Client: A proline sits in a loop just ahead of a helix on my target, a STAS-like domain-containing protein from Burkholderia. I have a 94-residue minibinder for that site.

The target sequence: MVIRALDLVAQCYSNADGQKVYEAIVRLLSKGEPVVVSFDGVDAVPSSFVNSAFIALLEKFPFDRVKQLLSFRQTTPQINEMIRSRFAFEAERRARSH

The starting design: SKEDEYGNFFEILNSPKGRMYANYDKELKTLAVILTDKNGKKLAFYELKTKAKDYDEAKKEAVKIVEKLIKNGVIKPDGEIDAEKAKLVKEILQ

Predicted starting complex, target first:
């Protein structure tokens, strides 16, 4: 299913903005449905948005399942790098847990 | 506030003519600054490395960034963001 971020929120800035996107995604992923998030009309996102929208999914799903089911379209290099770096940091943090 | 519930996003200035937000990420060691018009449309987004060790230090750093942007005319005295000068935020904050 394709979800346009700006159909759910006015901007993609805050943790609260990301939580609204998260709630749409988490429902679909719980059913095993693939989700594509479109960033049409958005050229940059801060980490707060990415954390609440996407990183928070790792509280409910394994990283491999999120990677399999969640993808992004109409991104920018900044959006791609922000998403990549937040997931990479979280993966490294979990690998170091004692 | 509820916007801060997940940690690292905060509003620096809220005026009827424009807003400025910051995003501190302790893990990435970054501080992002976002300038918007009164409707929330982005006029500038700039991310910099920060030595801030916590939210309180990041907030103080963001206030200093506000002062610099006011001095350079990006933020007008009434809180309006100069859209043309907002394109220069990267150069101003380097």
């Amino acid at each position: 299913m394709v979800i346009r971020a700006l159909d759910l929120v006015a901007q993609c800035y805050s943790n609260a903005d990301g939580q609204k996107v998260y709630e749409a995604i988490v429902r679909l992923l719980s059913k095993g449905e693939p989700v594509v998030v479109s960033f049409d009309g958005v050229d940059a996102v801060p980490s707060s948005f990415v954390n609440s929208a996407f990183i928070a999914l790792l509280e409910k799903f394994p990283f491999d399942r999120v990677k399999q089911l969640l993808s992004f379209r109409q991104t920018t290099p900044q959006i791609n790098e922000m998403i990549r770096s937040r997931f990479a940091f979280e993966a490294e943090r979990r690998a170091r847990s004692h | 506030s509820k916007e801060d519930e997940y940690g690292n996003f905060f509003e620096i200035l809220n005026s009827p003519k424009g807003r400025m937000y910051a995003n501190y990420d302790k893990e990435l060691k970054t501080l992002a600054v976002i300038l918007t018009d009164k409707n929330g449309k982005k006029l500038a987004f700039y991310e910099l490395k920060t030595k801030a060790k916590d939210y309180d230090e990041a907030k103080k750093e963001a206030v200093k960034i506000v002062e610099k942007l006011i001095k350079n005319g990006v933020i007008k005295p009434d809180g309006e963001i100069d859209a043309e000068k907002a394109k220069l935020v990267k150069e101003i904050l380097q």

Consultant: That is the target's Pro46. The binder lays its strands across it and the nearby Tyr13, while a binder loop reaches the target's Arg86 and Phe89. All structures and binding effects discussed here are inferred by computation, not observed in experiments.

Client: What does Glu3Lys + Phe9Ile do in round 1?

Consultant: The pair is predicted to be harmful. Binder position 3 has no stable contact either way. Phe9 rests against the target's Tyr13, Ser14, Pro46 and Ser48, whereas isoleucine misses Pro46 and Ser48. Its shorter reach is the likelier cause, though the mutations are not separated.

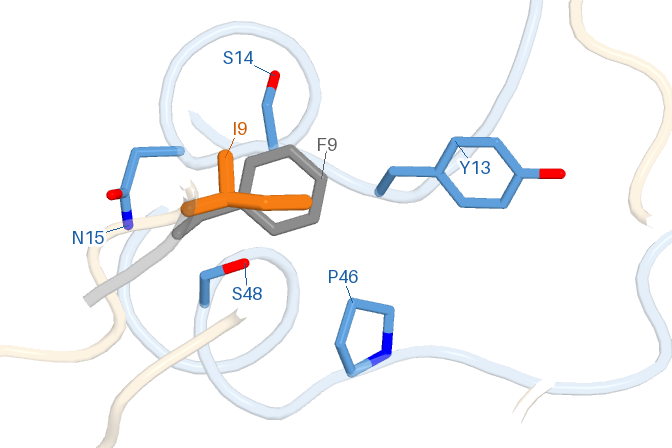
Phe9Ile, with the old side chain gray, the new one orange, and target Tyr13, Ser14, Asn15, Pro46 and Ser48 blue. These views use one predicted model apiece and draw its polar contacts as dashes; the discussion ignores those that don't recur across predictions.

Client: And round 2, Tyr6Asn + Asn23Thr?

Consultant: This variant is predicted to bind more weakly than the start. Binder position 6 lets go of the target's Ser52. Asn23 hydrogen-bonds to the target's Ser47 and Ser48, including the latter's backbone, but threonine keeps only the bond to the Ser48 side chain. The binder also shifts, making the blame hard to assign.

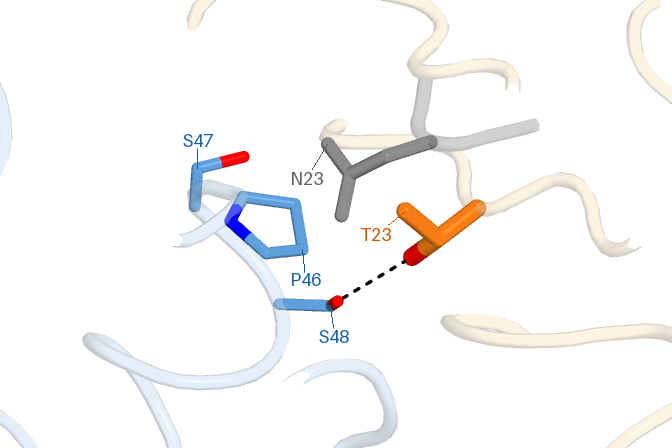
Asn23Thr beside target Pro46, Ser47 and Ser48.

Client: Round 3 is Ile34Val + Phe45Leu.

Consultant: Much weaker binding is predicted, and the binder cannot be reliably placed. Originally, Ile34 touches the target's Tyr13 and Pro46, and Phe45 covers its Ala44, Val45, Pro46 and Gln78. Shrinking both plausibly leaves too little hydrophobic surface around the proline.

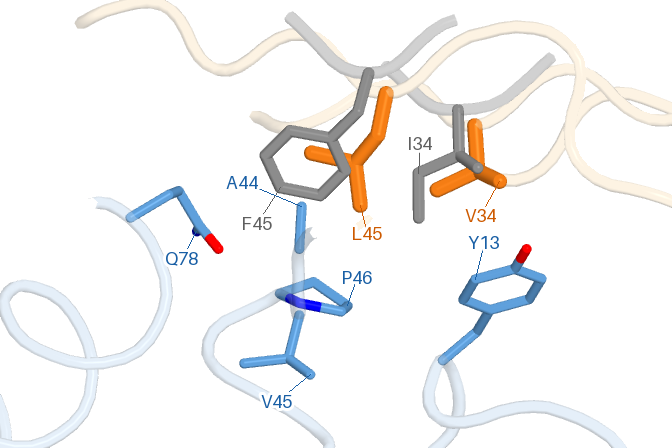
Ile34Val + Phe45Leu with target Tyr13, Ala44, Val45, Pro46 and Gln78.

Client: What about Asn23Leu + Phe45Ala in round 4?

Consultant: That is predicted to be very harmful, again with no trustworthy arrangement of the complex. Leucine cannot make asparagine's side-chain hydrogen bonds, and alanine lacks the ring, so either loss could matter.

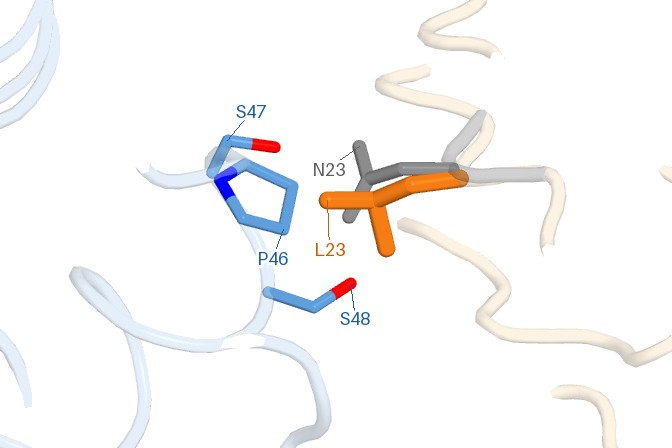
Asn23Leu, overlaid on the earlier design's pose, with target Pro46, Ser47 and Ser48.

Client: Round 5 brings Glu3Asp + Phe45Leu.

Consultant: It is predicted to bind more weakly, so the start remains the current lead. The binder's Asp3 only grazes the target's Asn15. Of the target patch under the ring, Leu45 retains just Ala44, suggesting that it covers this surface poorly.

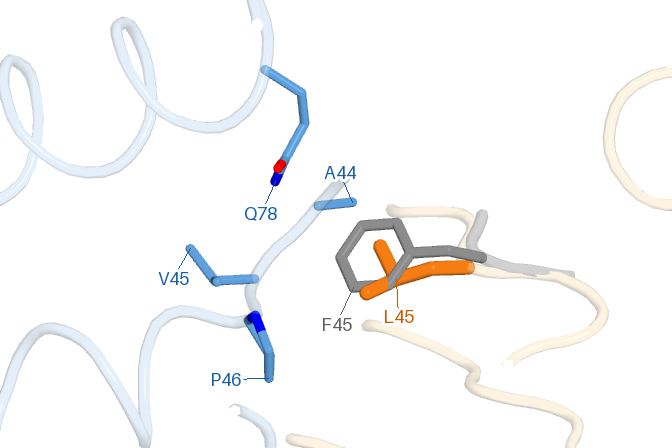
Phe45Leu facing target Ala44, Val45, Pro46 and Gln78.

Client: How does Lys42Gln fare in round 6?

Consultant: It is predicted to bind much more tightly and becomes the current lead. Binder position 42 keeps its backbone hydrogen bond to the target's Tyr13, but trades a salt bridge with the target's Asp43 for a hydrogen bond to the backbone of neighbouring Ala44. Exposed salt bridges often contribute little because water competes for the charges, so a neutral amide may suit this loop better.

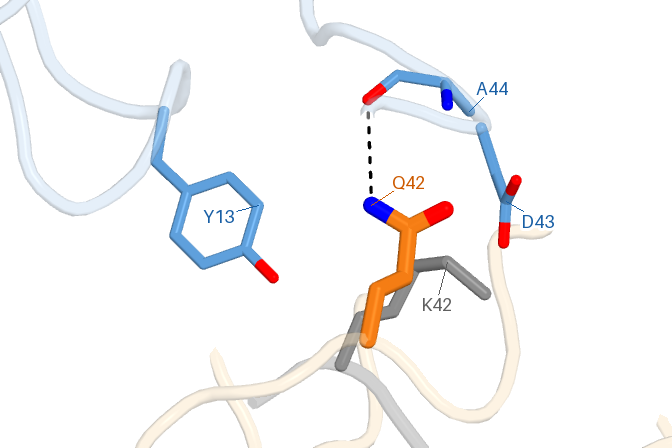
Lys42Gln near target Tyr13, Asp43 and Ala44.

Client: With Gln42 carried forward, what does Asp25Asn do in round 7?

Consultant: The mutation is predicted to be very harmful. In the current lead, Asp25 sits against the target's Ser47 and hydrogen-bonds to it and to Asn51. Asparagine keeps only the Ser47 bond. Since the side chains are similar in size, the carboxylate's charge or its ability to accept hydrogen bonds probably matters.

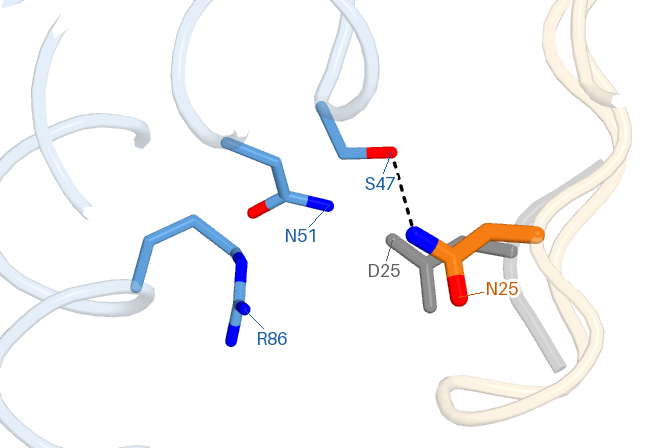
Asp25Asn with target Ser47, Asn51 and Arg86.

Client: Round 8 is Phe45Leu alone.

Consultant: Binding is predicted to be far weaker. Leucine still meets the target's Ala44, Val45 and Pro46 but misses Gln78, and the binder's Phe9 loses the proline. This isolates position 45, where being hydrophobic seems insufficient without the ring's breadth.

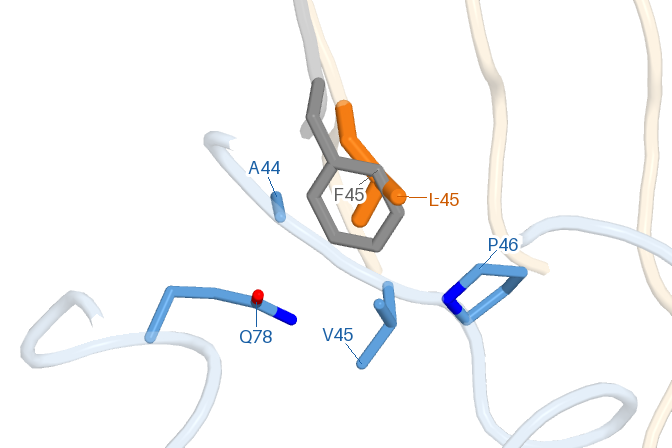
Phe45Leu alongside target Ala44, Val45, Pro46 and Gln78.

Client: And Asn8Asp + Asn39Glu in round 9?

Consultant: Together they are predicted to be harmful. Binder position 8 loses a faint contact with the target's Ser48, and position 39 skims the target's Gln11 either way. The binder's Asn23 also drops a hydrogen bond to Ser48, but the mutated residues' own contacts explain little.

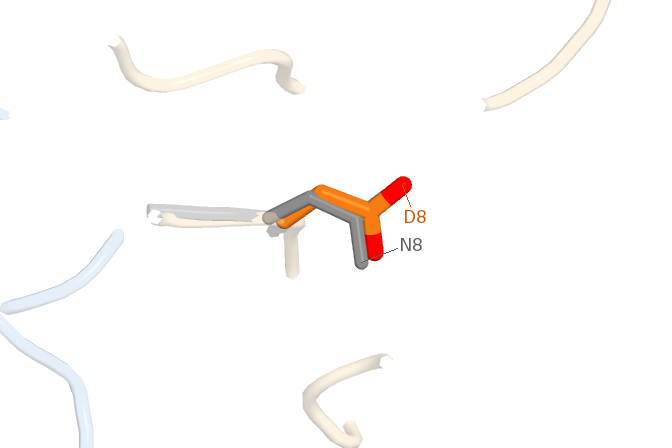
Asn8Asp, with no target residue near enough to draw.

Client: Round 10 has Tyr6Asp + Glu27Gly.

Consultant: This design is predicted to bind more weakly. In the current lead, Tyr6 lies against the target's Asn15, Asn51 and Ser52 and hydrogen-bonds to its Glu59, while aspartate makes no lasting contact. Glycine removes the salt bridge from the binder's Glu27 to the target's Arg86. Both losses could contribute.

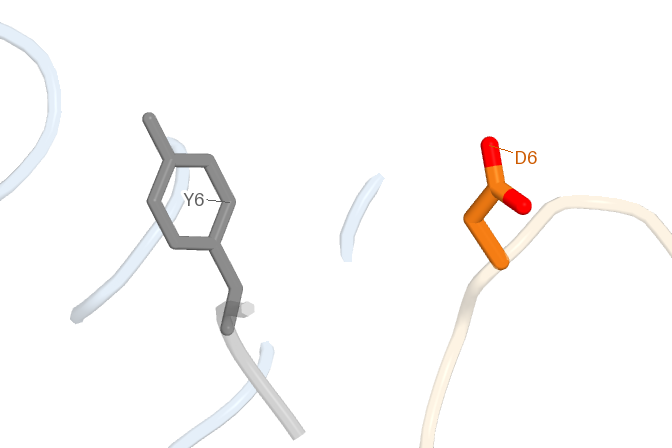
Tyr6Asp, with the old binder overlaid on the new pose and no target residue near enough to draw.

Client: What happens with Leu28Asn in round 11?

Consultant: It is predicted to be very harmful. Leu28 nestles against the target's Arg86 and Phe89, which asparagine hardly reaches. An aromatic ring and arginine's carbon chain both offer nonpolar surface, probably a poor match for an amide.

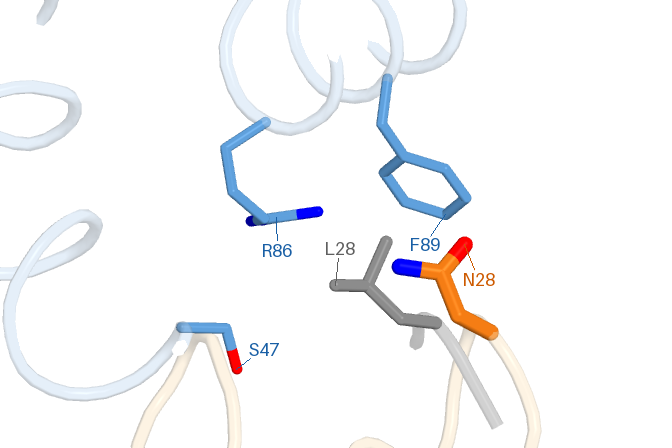
Leu28Asn near target Ser47, Arg86 and Phe89.

Client: And Asn23Arg in round 12?

Consultant: The variant is predicted to bind far more weakly, and its placement is uncertain. Asn23 fits against the target's Pro46 while bonding to Ser47 and Ser48. A long, charged arginine probably cannot fit that space or reproduce those bonds.

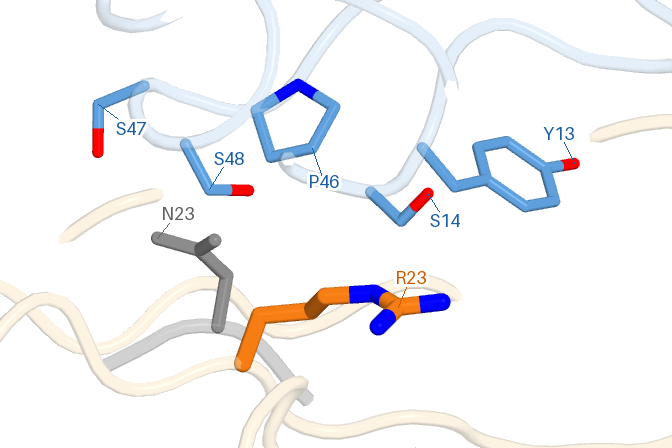
Asn23Arg with target Tyr13, Ser14, Pro46, Ser47 and Ser48.

Client: Round 13 combines Gln42Asp + Phe45Leu.

Consultant: The combination is predicted to be very harmful. Asp42 loses the bond to the target's Ala44 backbone and puts a negative charge beside its Asp43. Leu45 misses the target's Gln78, and the binder shifts. Repulsion is plausible, but Phe45Leu alone already carries a large predicted cost, so aspartate's share is unknown.

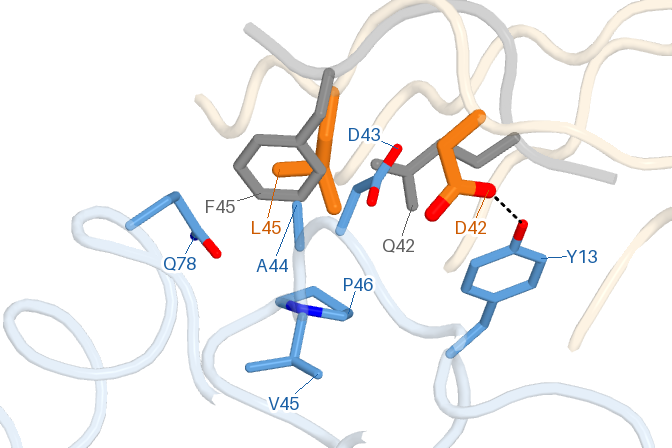
Gln42Asp + Phe45Leu with target Tyr13, Asp43, Ala44, Val45, Pro46 and Gln78.

Client: How about round 14, Phe9Ala + Thr36Lys?

Consultant: Far weaker binding is predicted, with no dependable structure for the complex. Both original binder residues touch the target's Tyr13. Removing a ring and adding a long, charged side chain may spoil the surface that tyrosine rests on.

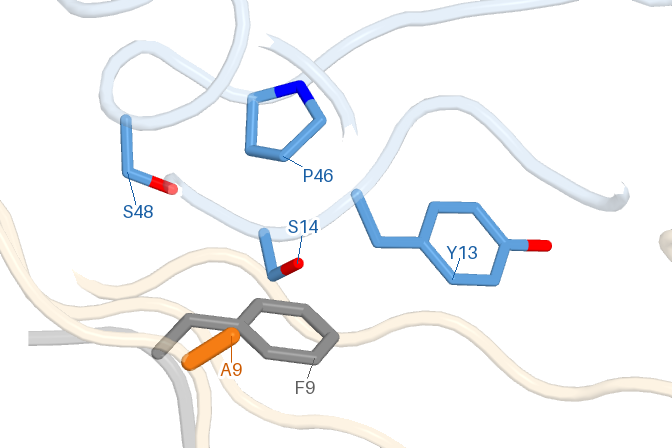
Phe9Ala beside target Tyr13, Ser14, Pro46 and Ser48.

Client: Round 15 is Glu27Ala + Leu28Glu.

Consultant: These mutations are predicted to be very harmful, and the new contacts cannot be read with confidence. Alanine cannot form the salt bridge to the target's Arg86, and glutamate puts a charge where leucine meets the target's Phe89. Moving the acid along the loop apparently does not compensate.

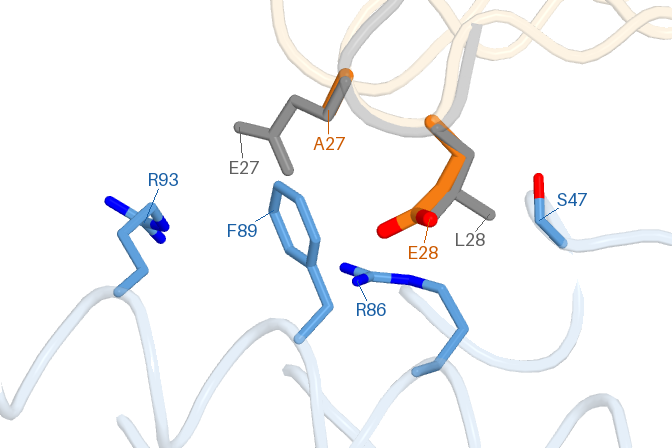
Glu27Ala + Leu28Glu, overlaid on the earlier design's pose, with target Ser47, Arg86, Phe89 and Arg93.

Client: What does Glu27Phe + Glu47Lys give in round 16?

Consultant: A design predicted to bind much more weakly. Phe27 keeps contact with the target's Phe89 and ends a like-charge approach to its Glu90, but gives up the Arg86 salt bridge. Binder position 47 only brushes the target's Met82 either way. The lost bridge may matter, as may hydrogen bonds lost at the binder's Asn23 and Gly40.

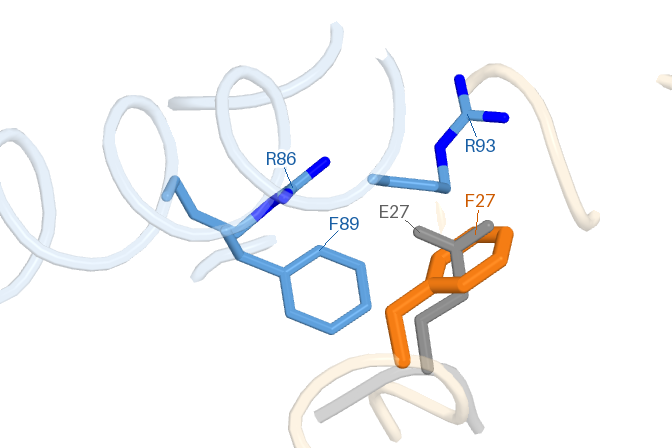
Glu27Phe near target Arg86, Phe89 and Arg93.

Client: And Phe45Ile in round 17?

Consultant: It is predicted to be very harmful, leaving no reliable binding position. Like leucine, isoleucine is hydrophobic but lacks a broad, flat ring, which seems necessary to span the target's Pro46 loop and Gln78.

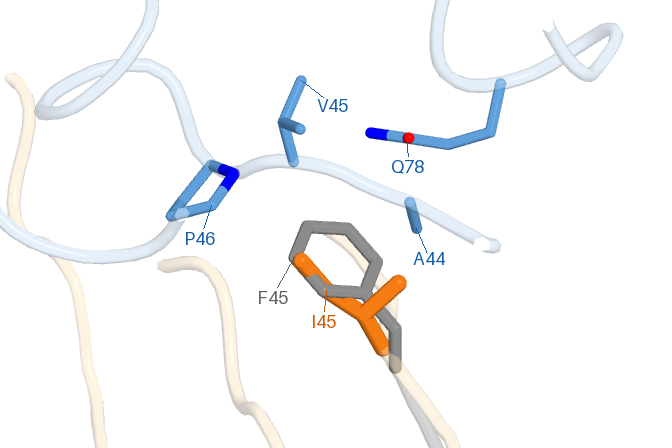
Phe45Ile with target Ala44, Val45, Pro46 and Gln78.

Client: Round 18 is Glu5Arg + Tyr21Ser.

Consultant: The pair is predicted to be helpful and gives the new current lead. The binder's Glu5 sits near the target's like-charged Glu59. Arg5 forms a salt bridge there, and its backbone bonds to the target's Asn51, although it also approaches the target's Arg93 and Arg94. Ser21 gives up contact with the target's Tyr13, which now hydrogen-bonds to the binder's Thr36. The binder's Asn8 and Arg19 gain bonds to the target's Ser48 and Gln11, respectively. Charge reversal is a plausible explanation, but neither mutation appears alone.

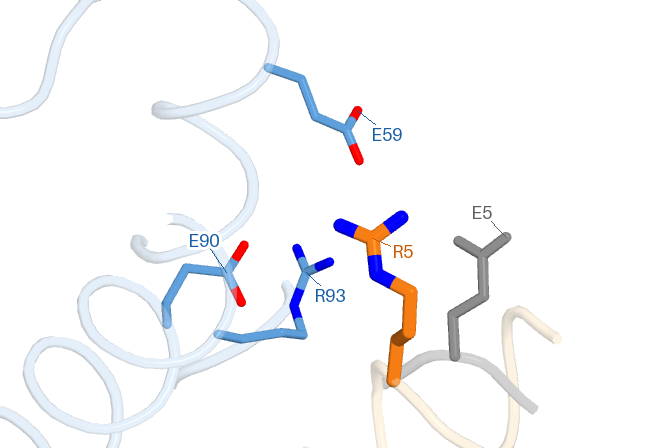
Glu5Arg with target Glu59, Glu90 and Arg93.

Client: Which design is best overall?

Consultant: The one carrying Glu5Arg + Tyr21Ser + Lys42Gln, which is predicted to bind much more tightly than the start and has a confidently modelled interface.

Its sequence: SKEDRYGNFFEILNSPKGRMSANYDKELKTLAVILTDKNGKQLAFYELKTKAKDYDEAKKEAVKIVEKLIKNGVIKPDGEIDAEKAKLVKEILQ

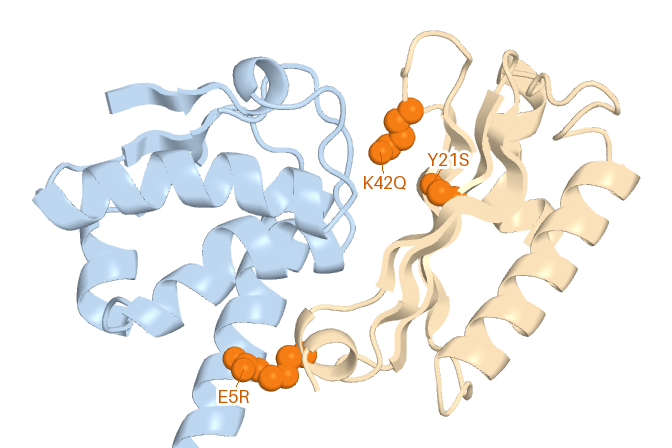
The final complex, with the target pale blue, the binder pale orange, and the side chains changed by Glu5Arg + Tyr21Ser + Lys42Gln as orange spheres.

Client: So what does this target want from a binder?

Consultant: The predictions favor hydrophobic cover around a precise polar centre. The binder's Phe45 spans the target's Pro46 loop and Gln78, and its Leu28 lies against the target's Arg86 and Phe89. At the centre, the binder's short Asn23 and Asp25 hydrogen-bond to the target's Ser47, Ser48 and Asn51. At the edge, a neutral Gln42 reaches the target's Ala44 backbone. Single mutations support each of these choices.

With evidence only from paired mutations, the predictions also favor the binder's Phe9 and Ile34 around the target's Tyr13, its Glu27 opposite the target's Arg86, and its Tyr6 and Arg5 near the target's Glu59, with Arg5 accompanied by Ser21. They argue against aliphatic replacements at binder position 45, a long, charged side chain at 23, neutralizing the acid at 25, and polar residues at 28.